Interviewer: How does an antibody grip a helical surface where leucines, methionine and tyrosines lie among charged side chains? That is the problem posed by this four helix bundle protein from a Gemmatimonadaceae bacterium.

Target: MADFKKLLVWQKAHATALDAHRIGGRIRGANHSTLRHQIIKSAMSVPANIVEGSGHQSAREFSRFLRMALNSTTELEYQILTAKDLRVLPESGSLTLLSQIIEVRKMIYGLMRYLSSRAAAGEKPENPRATRLN

Starting antibody Fv: VH: EVQLVESGGGLVQPGGSLRLSCAASGFTFSSYSMNWVRQAPGKGLEWVANISGISGYTYYVDSVRGRFTISRDNAKNSLYLQMNSLRAEDTAVYYCARLSVFDDEYAVGAFDYWGQGTLVTVSS VL: DIQMTQSPSTLSASVGDRVTITCRASQSIYDYLAWYQQKPRKAPKLLIYKASSLQSGVPSRFSGSGSGTEFTLTISSLQPDDFATYYCQQSLMLPLTFGGGTKVEIK

This is the structural model for those sequences.
């Protein structure tokens, strides 16, 4: 059901998304409006995919959404690096966000491993497919 | 280098209020979820409340929800616990603790730094 | 909520003994498990995170094992400094929960 608020990974992802939204909103200039929107969209997608996945009862379906959340962390990382290198975000704020994004990604990966250990493929496969985290 | 120093404990009557503080130094305070963990005399550890970094999202153990309010001031590197409607069962040493996510192949949270604790005594 | 059960609650041992402490979770927490040491009137100190990863500065005589629902902390050769209370803690879900503790005493 809606137990996503109990997940430590969601709490961290949500906080990181709000931080990225706030800091990304400080990007000035019409020539950077696409980067600003991409940052905000990627940041919001991370916890949103965790929430959507948590609504499924299947570990396999939850893992699919967690992979989408992982992909969004990669996009967000690139976009924050780009903003830092263009000097449209302060370096200290950018480095803090990058650290948070990496931590969130690793927590998402940990939850996917947890779900893989609980995957009870209802067809009773003794050898469930390996996790595709790489 | 990382230091967490709690203050504000003391003796209070049931139904009273108390505000705890935790001064943090030696790390980027706003990057970490901060927590209160308590320990009743002669008893085990009990997690009380959590507050996220910049956004300030909070979660509480059921026994204190509605009575305690966790907050933070990132400009002052300070964590707070406002405790209202105190009960005898709230008597404990209260610890400020930092939740870290460890950086290996995948990350798992743990409390890597704790303050010295501050004693709250609620006696009739 | 995830319940954490430790055993034994108290353990008497001599310097040099091999000590094992068990922690059980009410549901699978994979390796979302930490171990803490607490000495009288002191704050807890992190020993092990991720069930088996040794925190920096912790002596190698400490080790952790297990995954899923059953976990063990082992002290391979007990030293005088190791007489303390040990707690396990899960970090998968809120509320974060601790085991009841295991006090290791001098025999």
């Amino acid at each position: 059901m809606a137990d996503f608020k109990k997940l430590l990974v969601w709490q961290k992802a949500h906080a990181t998304a709000l931080d990225a939204h706030r800091i990304g909103g400080r990007i000035r200039g019409a020539n950077h409006s696409t980067l600003r929107h991409q940052i905000i969209k990627s940041a919001m997608s991370v916890p949103a995919n965790i929430v959507e996945g948590s609504g499924h009862q299947s570990a396999r379906e939850f893992s699919r959404f967690l992979r989408m959340a992982l992909n969004s962390t990669t996009e967000l990382e690139y976009q924050i690096l780009t903003a830092k290198d263009l000097r449209v975000l302060p370096e200290s704020g950018s480095l803090t966000l990058l650290s948070q994004i990496i931590e969130v990604r690793k927590m998402i990966y940990g939850l996917m491993r947890y779900l893989s250990s609980r995957a009870a493929a209802g067809e009773k496969p003794e050898n469930p497919r390996a996790t595709r985290l790489n | 280098e990382v230091q967490l120093v709690e203050s504000g404990g003391g003796l209070v009557q049931p139904g009273g209020s108390l505000r705890l503080s935790c001064a943090a130094s030696g790390f980027t305070f706003s990057s970490y979820s901060m927590n209160w963990v308590r320990q009743a005399p002669g008893k085990g550890l009990e997690w009380v409340a959590n507050i996220s970094g910049i956004s300030g999202y909070t979660y509480y153990v059921d026994s204190v929800r509605g009575r305690f309010t966790i907050s933070r001031d990132n400009a002052k590197n300070s964590l707070y616990l406002q405790m209202n409607s105190l009960r005898a069962e709230d008597t404990a040493v209260y610890y400020c603790a930092r939740l870290s996510v460890f950086d290996d192949e995948y990350a798992v949270g743990a409390f890597d730094y704790w303050g010295q604790g501050t004693l709250v005594t609620v006696s009739s | 909520d995830i319940q954490m059960t430790q055993s034994p609650s108290t353990l008497s041992a001599s310097v040099g003994d091999r000590v094992t402490i068990t922690c059980r979770a009410s549901q699978s927490i994979y390796d979302y498990l930490a171990w803490y040491q607490q000495k009288p009137r002191k704050a807890p100190k992190l020993l092990i995170y991720k069930a088996s990863s040794l925190q920096s500065g912790v002596p190698s005589r400490f080790s952790g094992s297990g995954s899923g629902t059953e976990f063990t902390l082992t002290i391979s050769s007990l030293q005088p400094d190791d007489f303390a209370t040990y707690y396990c803690q899960q970090s998968l879900m809120l509320p974060l929960t601790f085991g009841g503790g295991t006090k290791v005493e001098i025999k």

Designer: It has to cover nonpolar patches without burying polar groups unpartnered. All structures and binding outcomes here are computed predictions, not measurements. H: and L: mark the antibody's heavy and light chains, target residues have no prefix, and numbering is sequential along each chain. Each variant is compared with the best design so far, the reference.

Interviewer: What does L:Y32H + L:L94S do?

Designer: Predicted affinity increases, making this the reference. In CDR-L3, L:Ser94 keeps the backbone hydrogen bond to Lys6 and bonds to Gln11, where leucine only packed. In CDR-L1, L:His32 gives up tyrosine's bonds to the Gly110 and Leu111 backbone. A hydroxyl may suit the Gln11 amide, but neither mutation is isolated.

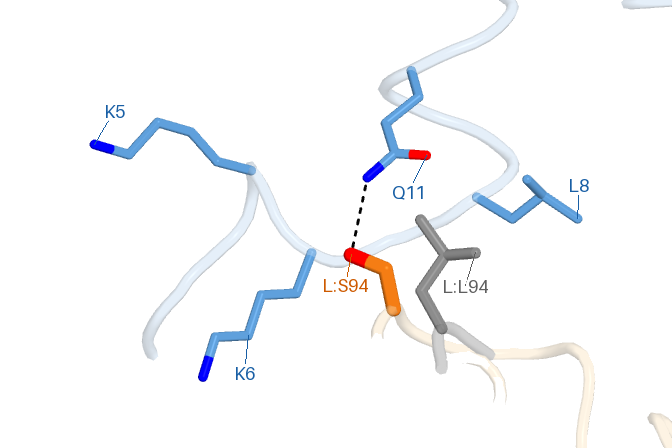
L:L94S near Lys6 and Gln11, with the old side chain gray, the new one orange and target residues blue. In every panel, a dashed line is a polar contact in that particular model; the text follows the consensus of the predictions, so the two can differ.

Interviewer: And H:S33N + H:Y59N?

Designer: Predicted affinity holds level, so the reference stays. H:Asn59 in CDR-H2 replaces ring packing on Gln11 with a hydrogen bond, perhaps an even trade. H:Asn33 in CDR-H1, like serine, only grazes Lys12.

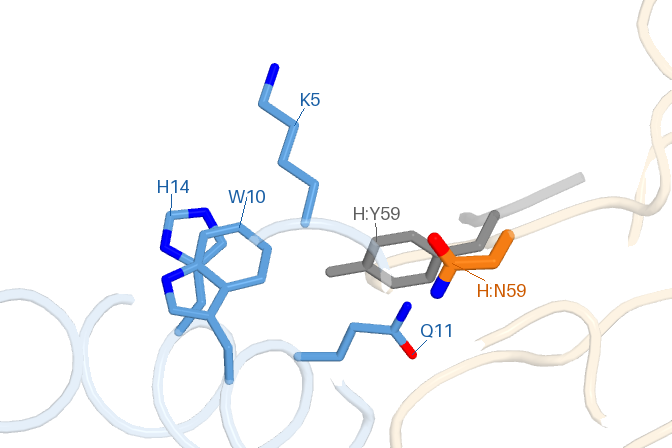
H:Y59N near Trp10 and Gln11.

Interviewer: What about H:Y59T + H:V101M + L:L92K + L:S94H?

Designer: Binding is about as likely, by the model, and none is kept. H:Met101 in CDR-H3 covers the same residues as valine. H:Thr59 largely releases Gln11 and L:Lys92 leaves Leu7, but both L:Lys92 and L:His94 preserve their backbone bonds, which may explain the tolerance.

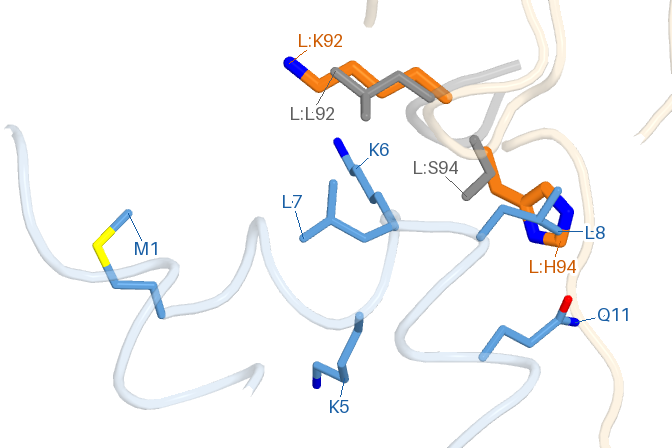
L:L92K + L:S94H near Lys6, Leu7, Leu8 and Gln11.

Interviewer: How does H:V101K + L:Y30V fare?

Designer: Predicted affinity hardly moves, and the reference stands. H:Lys101 exchanges Met107 packing for a hydrogen bond to Ser99. L:Val30 retains only Tyr114 from tyrosine's broad patch. New CDR-H3 bonds to Lys106 and Tyr109 may compensate.

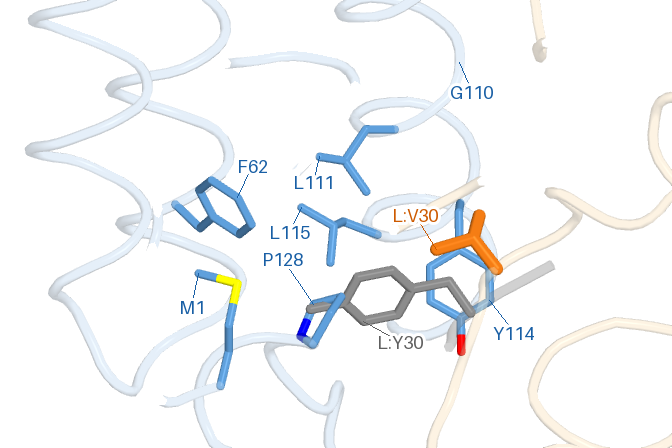
L:Y30V near Leu111, Tyr114 and Leu115.

Interviewer: And H:I54L + H:A107G?

Designer: This variant is more likely to bind, by the model, and both mutations carry forward. H:Leu54 in CDR-H2 lies against Asp19 and Thr96, as isoleucine does. H:Gly107 in CDR-H3 sheds alanine's packing but keeps the backbone bond to Lys106. The contacts don't explain the gain.

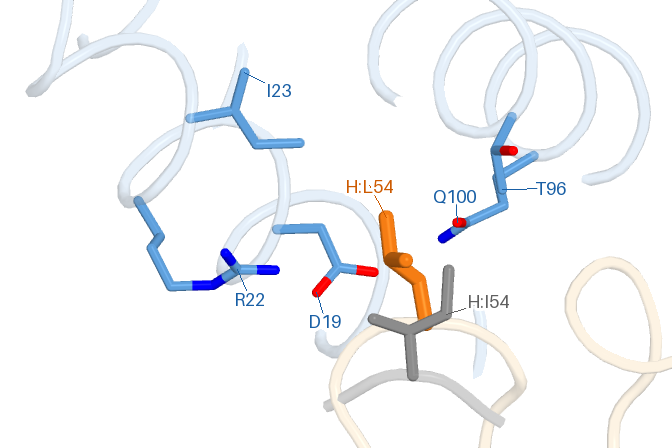
H:I54L near Asp19 and Thr96.

Interviewer: What comes of H:S52N + H:G109A + H:F111L + L:Y30F?

Designer: Predicted affinity increases, and all four are kept. The longer H:Asn52 reaches Ala15, H:Ala109 brushes Leu8, and H:Ser30 gains a bond to Thr96. H:Leu111 makes no lasting contact, while L:Phe30 holds Tyr114 but loses Leu111 and Leu115. The heavy chain may fit more closely, though no single mutation can be credited.

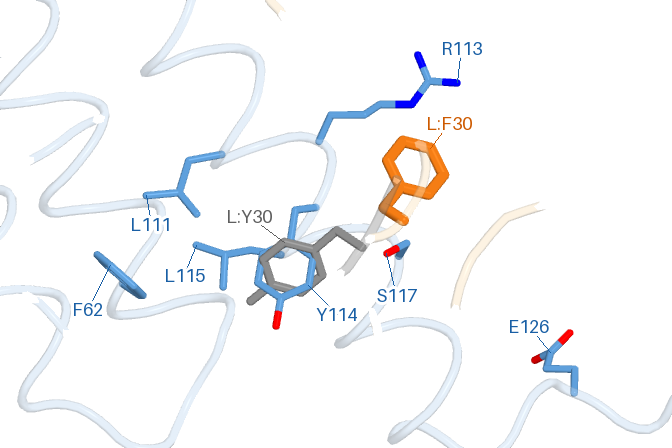
L:Y30F near Leu111, Tyr114 and Leu115.

Interviewer: What does H:S33K do?

Designer: It decreases predicted affinity and is dropped. In this reference, H:Ser33 hydrogen-bonds to Lys12; lysine loses that bond and rests against Leu8. Its positive amine cannot accept a bond from Lys12, a likely reason.

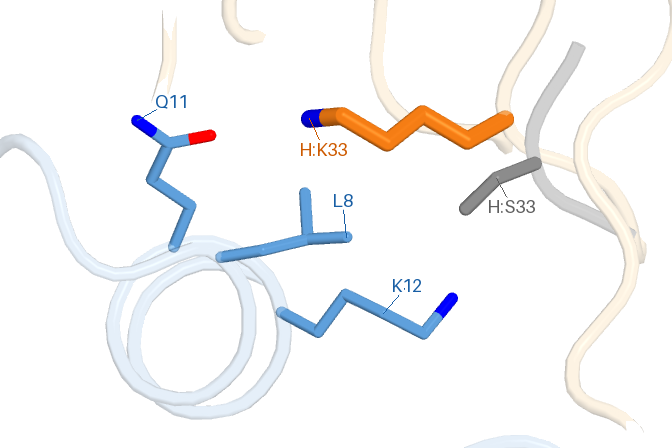
H:S33K near Leu8 and Lys12.

Interviewer: And H:S31T + H:S33T?

Designer: By the model, binding becomes more likely, giving a new reference. Threonine keeps serine's hydroxyl and adds a methyl. H:Thr33 still bonds to Lys12, while H:Thr31 settles against Thr96 and Ser99, which serine only skims. Extra packing with the bond intact plausibly helps.

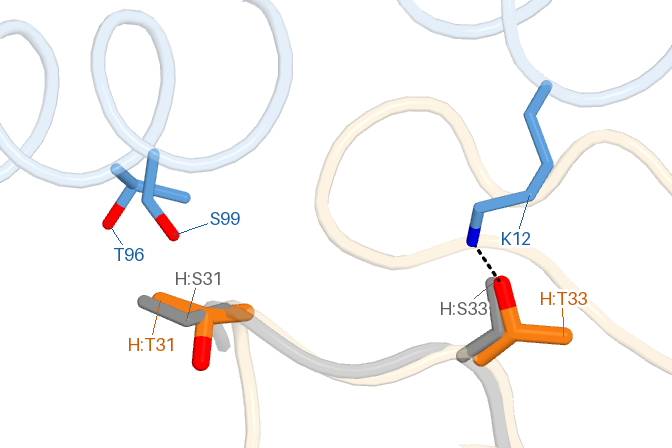
H:S31T + H:S33T near Lys12, Thr96 and Ser99.

Interviewer: How about H:T31Q + H:V101K + H:D104W + L:F30W?

Designer: Predicted affinity decreases sharply, so the reference stays. H:Gln31 loses Thr96 and Ser99, H:Lys101 loses Met107, and H:Trp104 cannot form aspartate's salt bridge to Lys106. The H:Thr33 bond also disappears. L:Trp30 reaches more surface, including Phe62 and Leu111, apparently without repaying those losses.

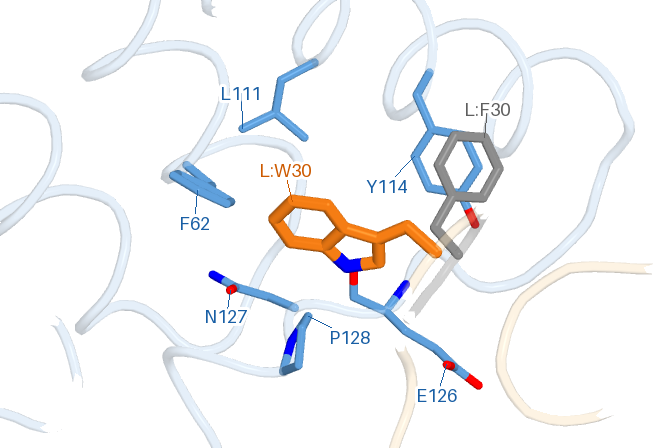
L:F30W near Phe62, Leu111 and Tyr114, with the old binder laid onto the new pose.

Interviewer: And H:Y59A + H:L99T?

Designer: That pair is far less likely to bind, by the model, and is discarded. H:Ala59 scarcely reaches Gln11, and H:Thr99 in CDR-H3 loses leucine's light touch on Leu8 and Lys12. Earlier variants tolerate replacing H:Tyr59, so H:Leu99 may matter more than its contacts suggest, perhaps by supporting the loop.

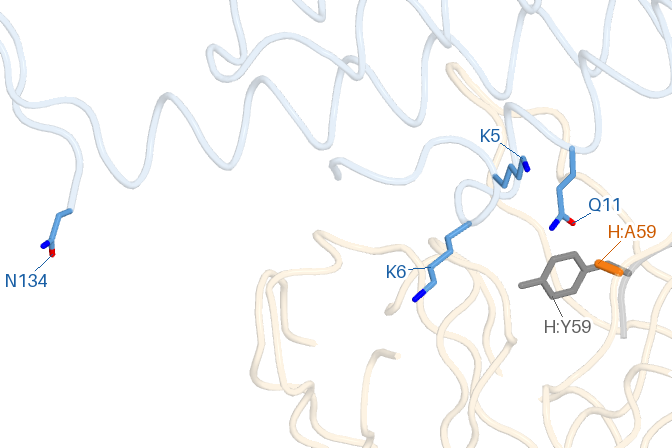
H:Y59A near Lys6 and Gln11.

Interviewer: What happens with H:V101L + L:S28N?

Designer: Predicted affinity decreases, and neither is kept. H:Leu101 still meets Glu103 and Met107, and L:Asn28 remains peripheral near Tyr114. The cost may be indirect, since H:Thr31 leaves Thr96 and H:Thr33 loses its bond to Lys12.

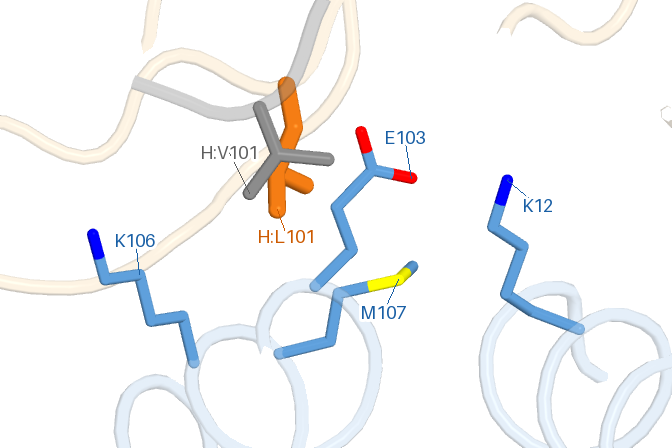
H:V101L near Lys12, Glu103 and Met107.

Interviewer: And L:L92Q?

Designer: The model makes binding less likely, so leucine stays. The backbone bond to Leu8 survives, while elsewhere a salt bridge to Lys106 gives way to one with Arg113. Lysine is tolerated here in an earlier combination, so polarity alone is a doubtful explanation, and the cause is unclear.

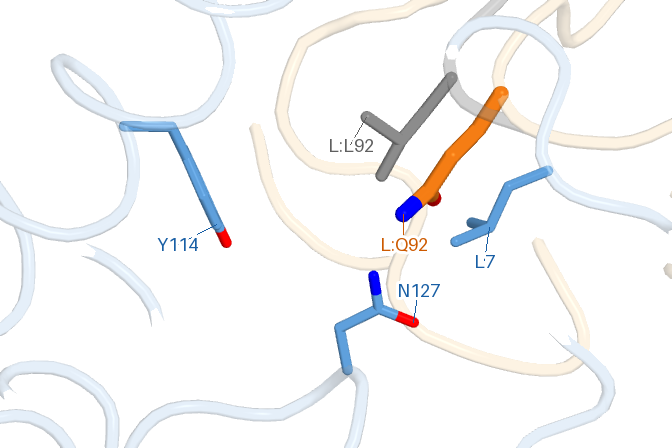
L:L92Q near Leu7 and Tyr114.

Interviewer: What of H:Y57K + H:V101Y?

Designer: A large decrease in predicted affinity rules it out. H:Tyr57 in CDR-H2 spreads across Trp10, Gln11, His14 and Ala15, whereas lysine meets only Ala15 and Leu18. H:Tyr101 keeps valine's partners. Losing the flat ring at H:57, adding bulk at H:101, or both could be responsible.

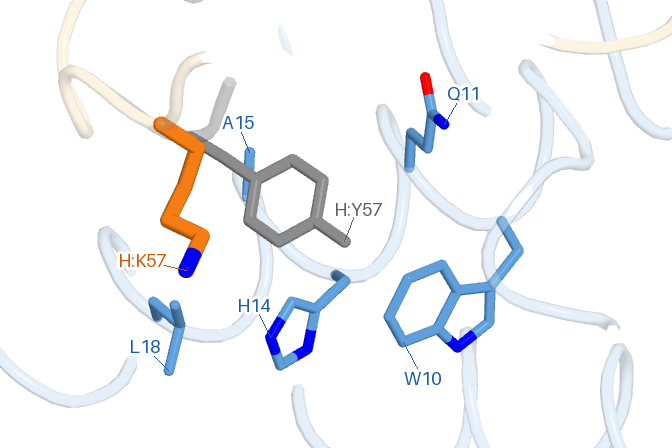
H:Y57K near Trp10, Gln11, His14 and Ala15.

Interviewer: And L:S28Q + L:S91M?

Designer: Predicted affinity is essentially unchanged, and the reference remains. Despite their length, L:Gln28 only skims the Tyr114 and Arg118 region, and L:Met91 merely brushes Leu8, much like the serines they replace.

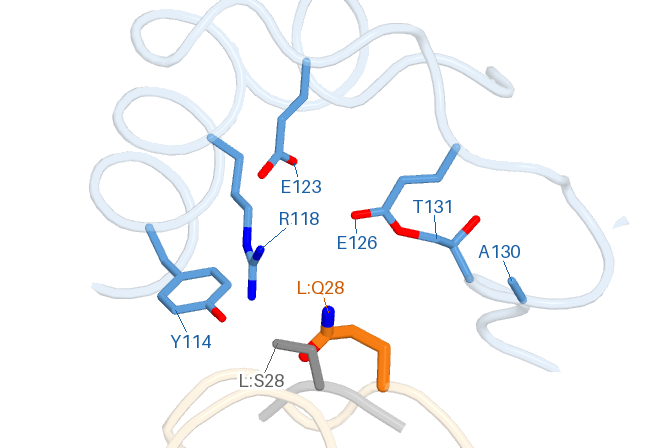
L:S28Q near Tyr114 and Arg118.

Interviewer: How does H:L54A + L:S94L compare?

Designer: It is about equally likely to bind, by the model, and isn't adopted. H:Ala54 loses most of the packing at Asp19 and Thr96. L:Leu94 keeps the Lys6 backbone bond and lies against Gln11, whose hydrogen bond passes to H:Asn50. Gln11 seems able to take a partner from either chain.

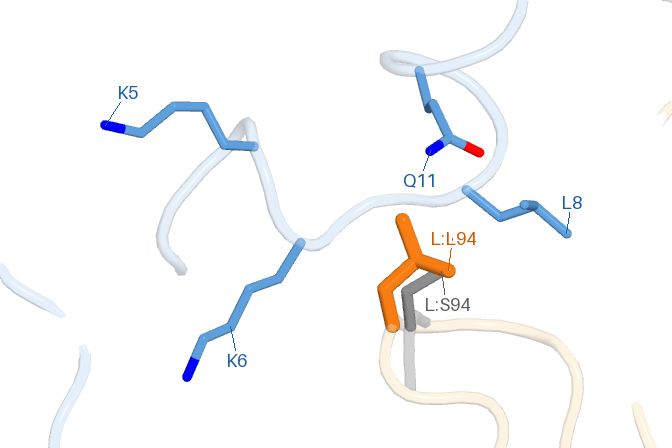
L:S94L near Lys6, Leu8 and Gln11.

Interviewer: What does L:D31P do?

Designer: Predicted affinity increases, and proline joins the reference. Aspartate has no stable target contact, while L:Pro31 sits against Arg113 and Tyr114. Nearby, L:His32 picks up Tyr114 as L:Phe30 leaves it, and L:Ser28 meets Arg118. Proline probably helps by adding nonpolar surface and restricting the shape of CDR-L1.

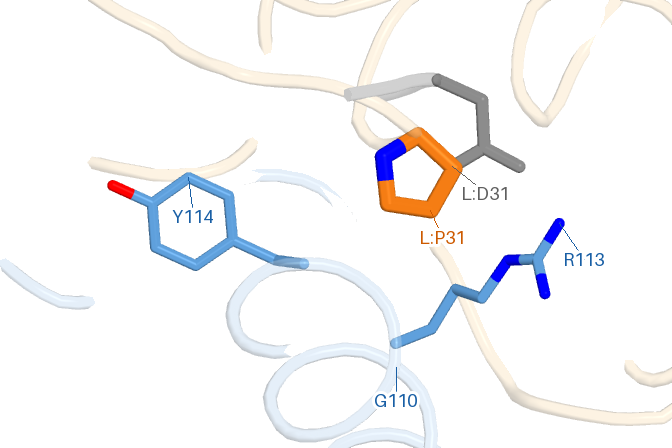
L:D31P near Arg113 and Tyr114.

Interviewer: And L:F30R + L:M93W?

Designer: Little changes in predicted affinity, so neither carries forward. L:Arg30 replaces ring packing with a positive charge beside the positive Arg113. L:Trp93 keeps Lys6 and Leu7 but loses Met1. New hydrogen bonds elsewhere, to Asp19, Gln100 and Gly110, may offset the repulsion.

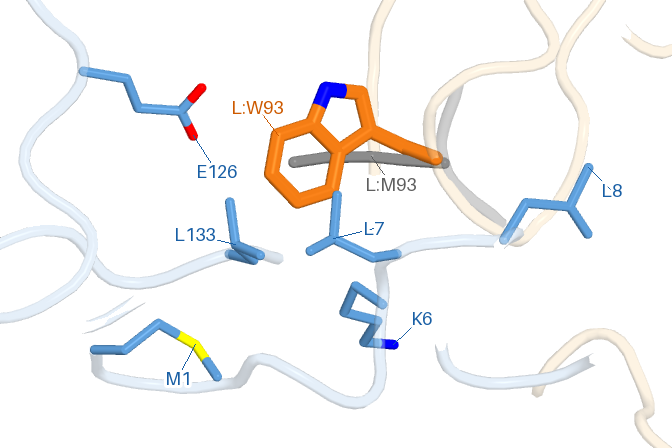
L:M93W near Met1, Lys6 and Leu7.

Interviewer: Which design is best overall?

Designer: The reference that gains L:D31P. By the model, it is far more likely to bind than the start, and its interface is predicted with confidence.

Its sequence: VH: EVQLVESGGGLVQPGGSLRLSCAASGFTFSTYTMNWVRQAPGKGLEWVANINGLSGYTYYVDSVRGRFTISRDNAKNSLYLQMNSLRAEDTAVYYCARLSVFDDEYGVAALDYWGQGTLVTVSS VL: DIQMTQSPSTLSASVGDRVTITCRASQSIFPHLAWYQQKPRKAPKLLIYKASSLQSGVPSRFSGSGSGTEFTLTISSLQPDDFATYYCQQSLMSPLTFGGGTKVEIK

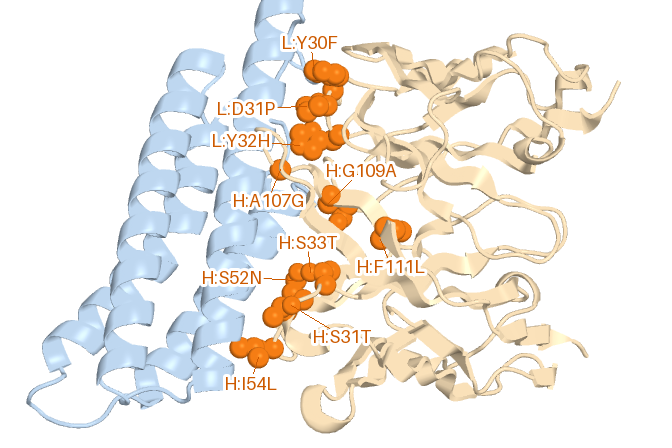
The final complex, with the target pale blue, the binder pale orange and side chains that differ from the start as orange spheres.

Interviewer: So what does this target want from a binder?

Designer: The predictions favor an interface built on backbone hydrogen bonds, from L:92 to Leu8, L:94 to Lys6 and H:107 to Lys106. The side chain at L:94 can vary, while leucine is preferred to glutamine at L:92. In CDR-H1, they favor small hydroxyl side chains at H:30, H:31 and H:33, facing Thr96, Ser99 and Lys12. For packing, the favored design uses a compact H:Val101 against Glu103 and Met107, the H:Tyr106 ring over Tyr109 and Gly110, and L:Pro31 against Arg113 and Tyr114, the only gain traced to one mutation.

They disfavor lysine at H:33. They also lean toward keeping H:Tyr57, H:Leu99 and an acidic side chain near Lys106, though that evidence comes from combined mutations. Adding bulk to reach more surface brings no dependable predicted gain.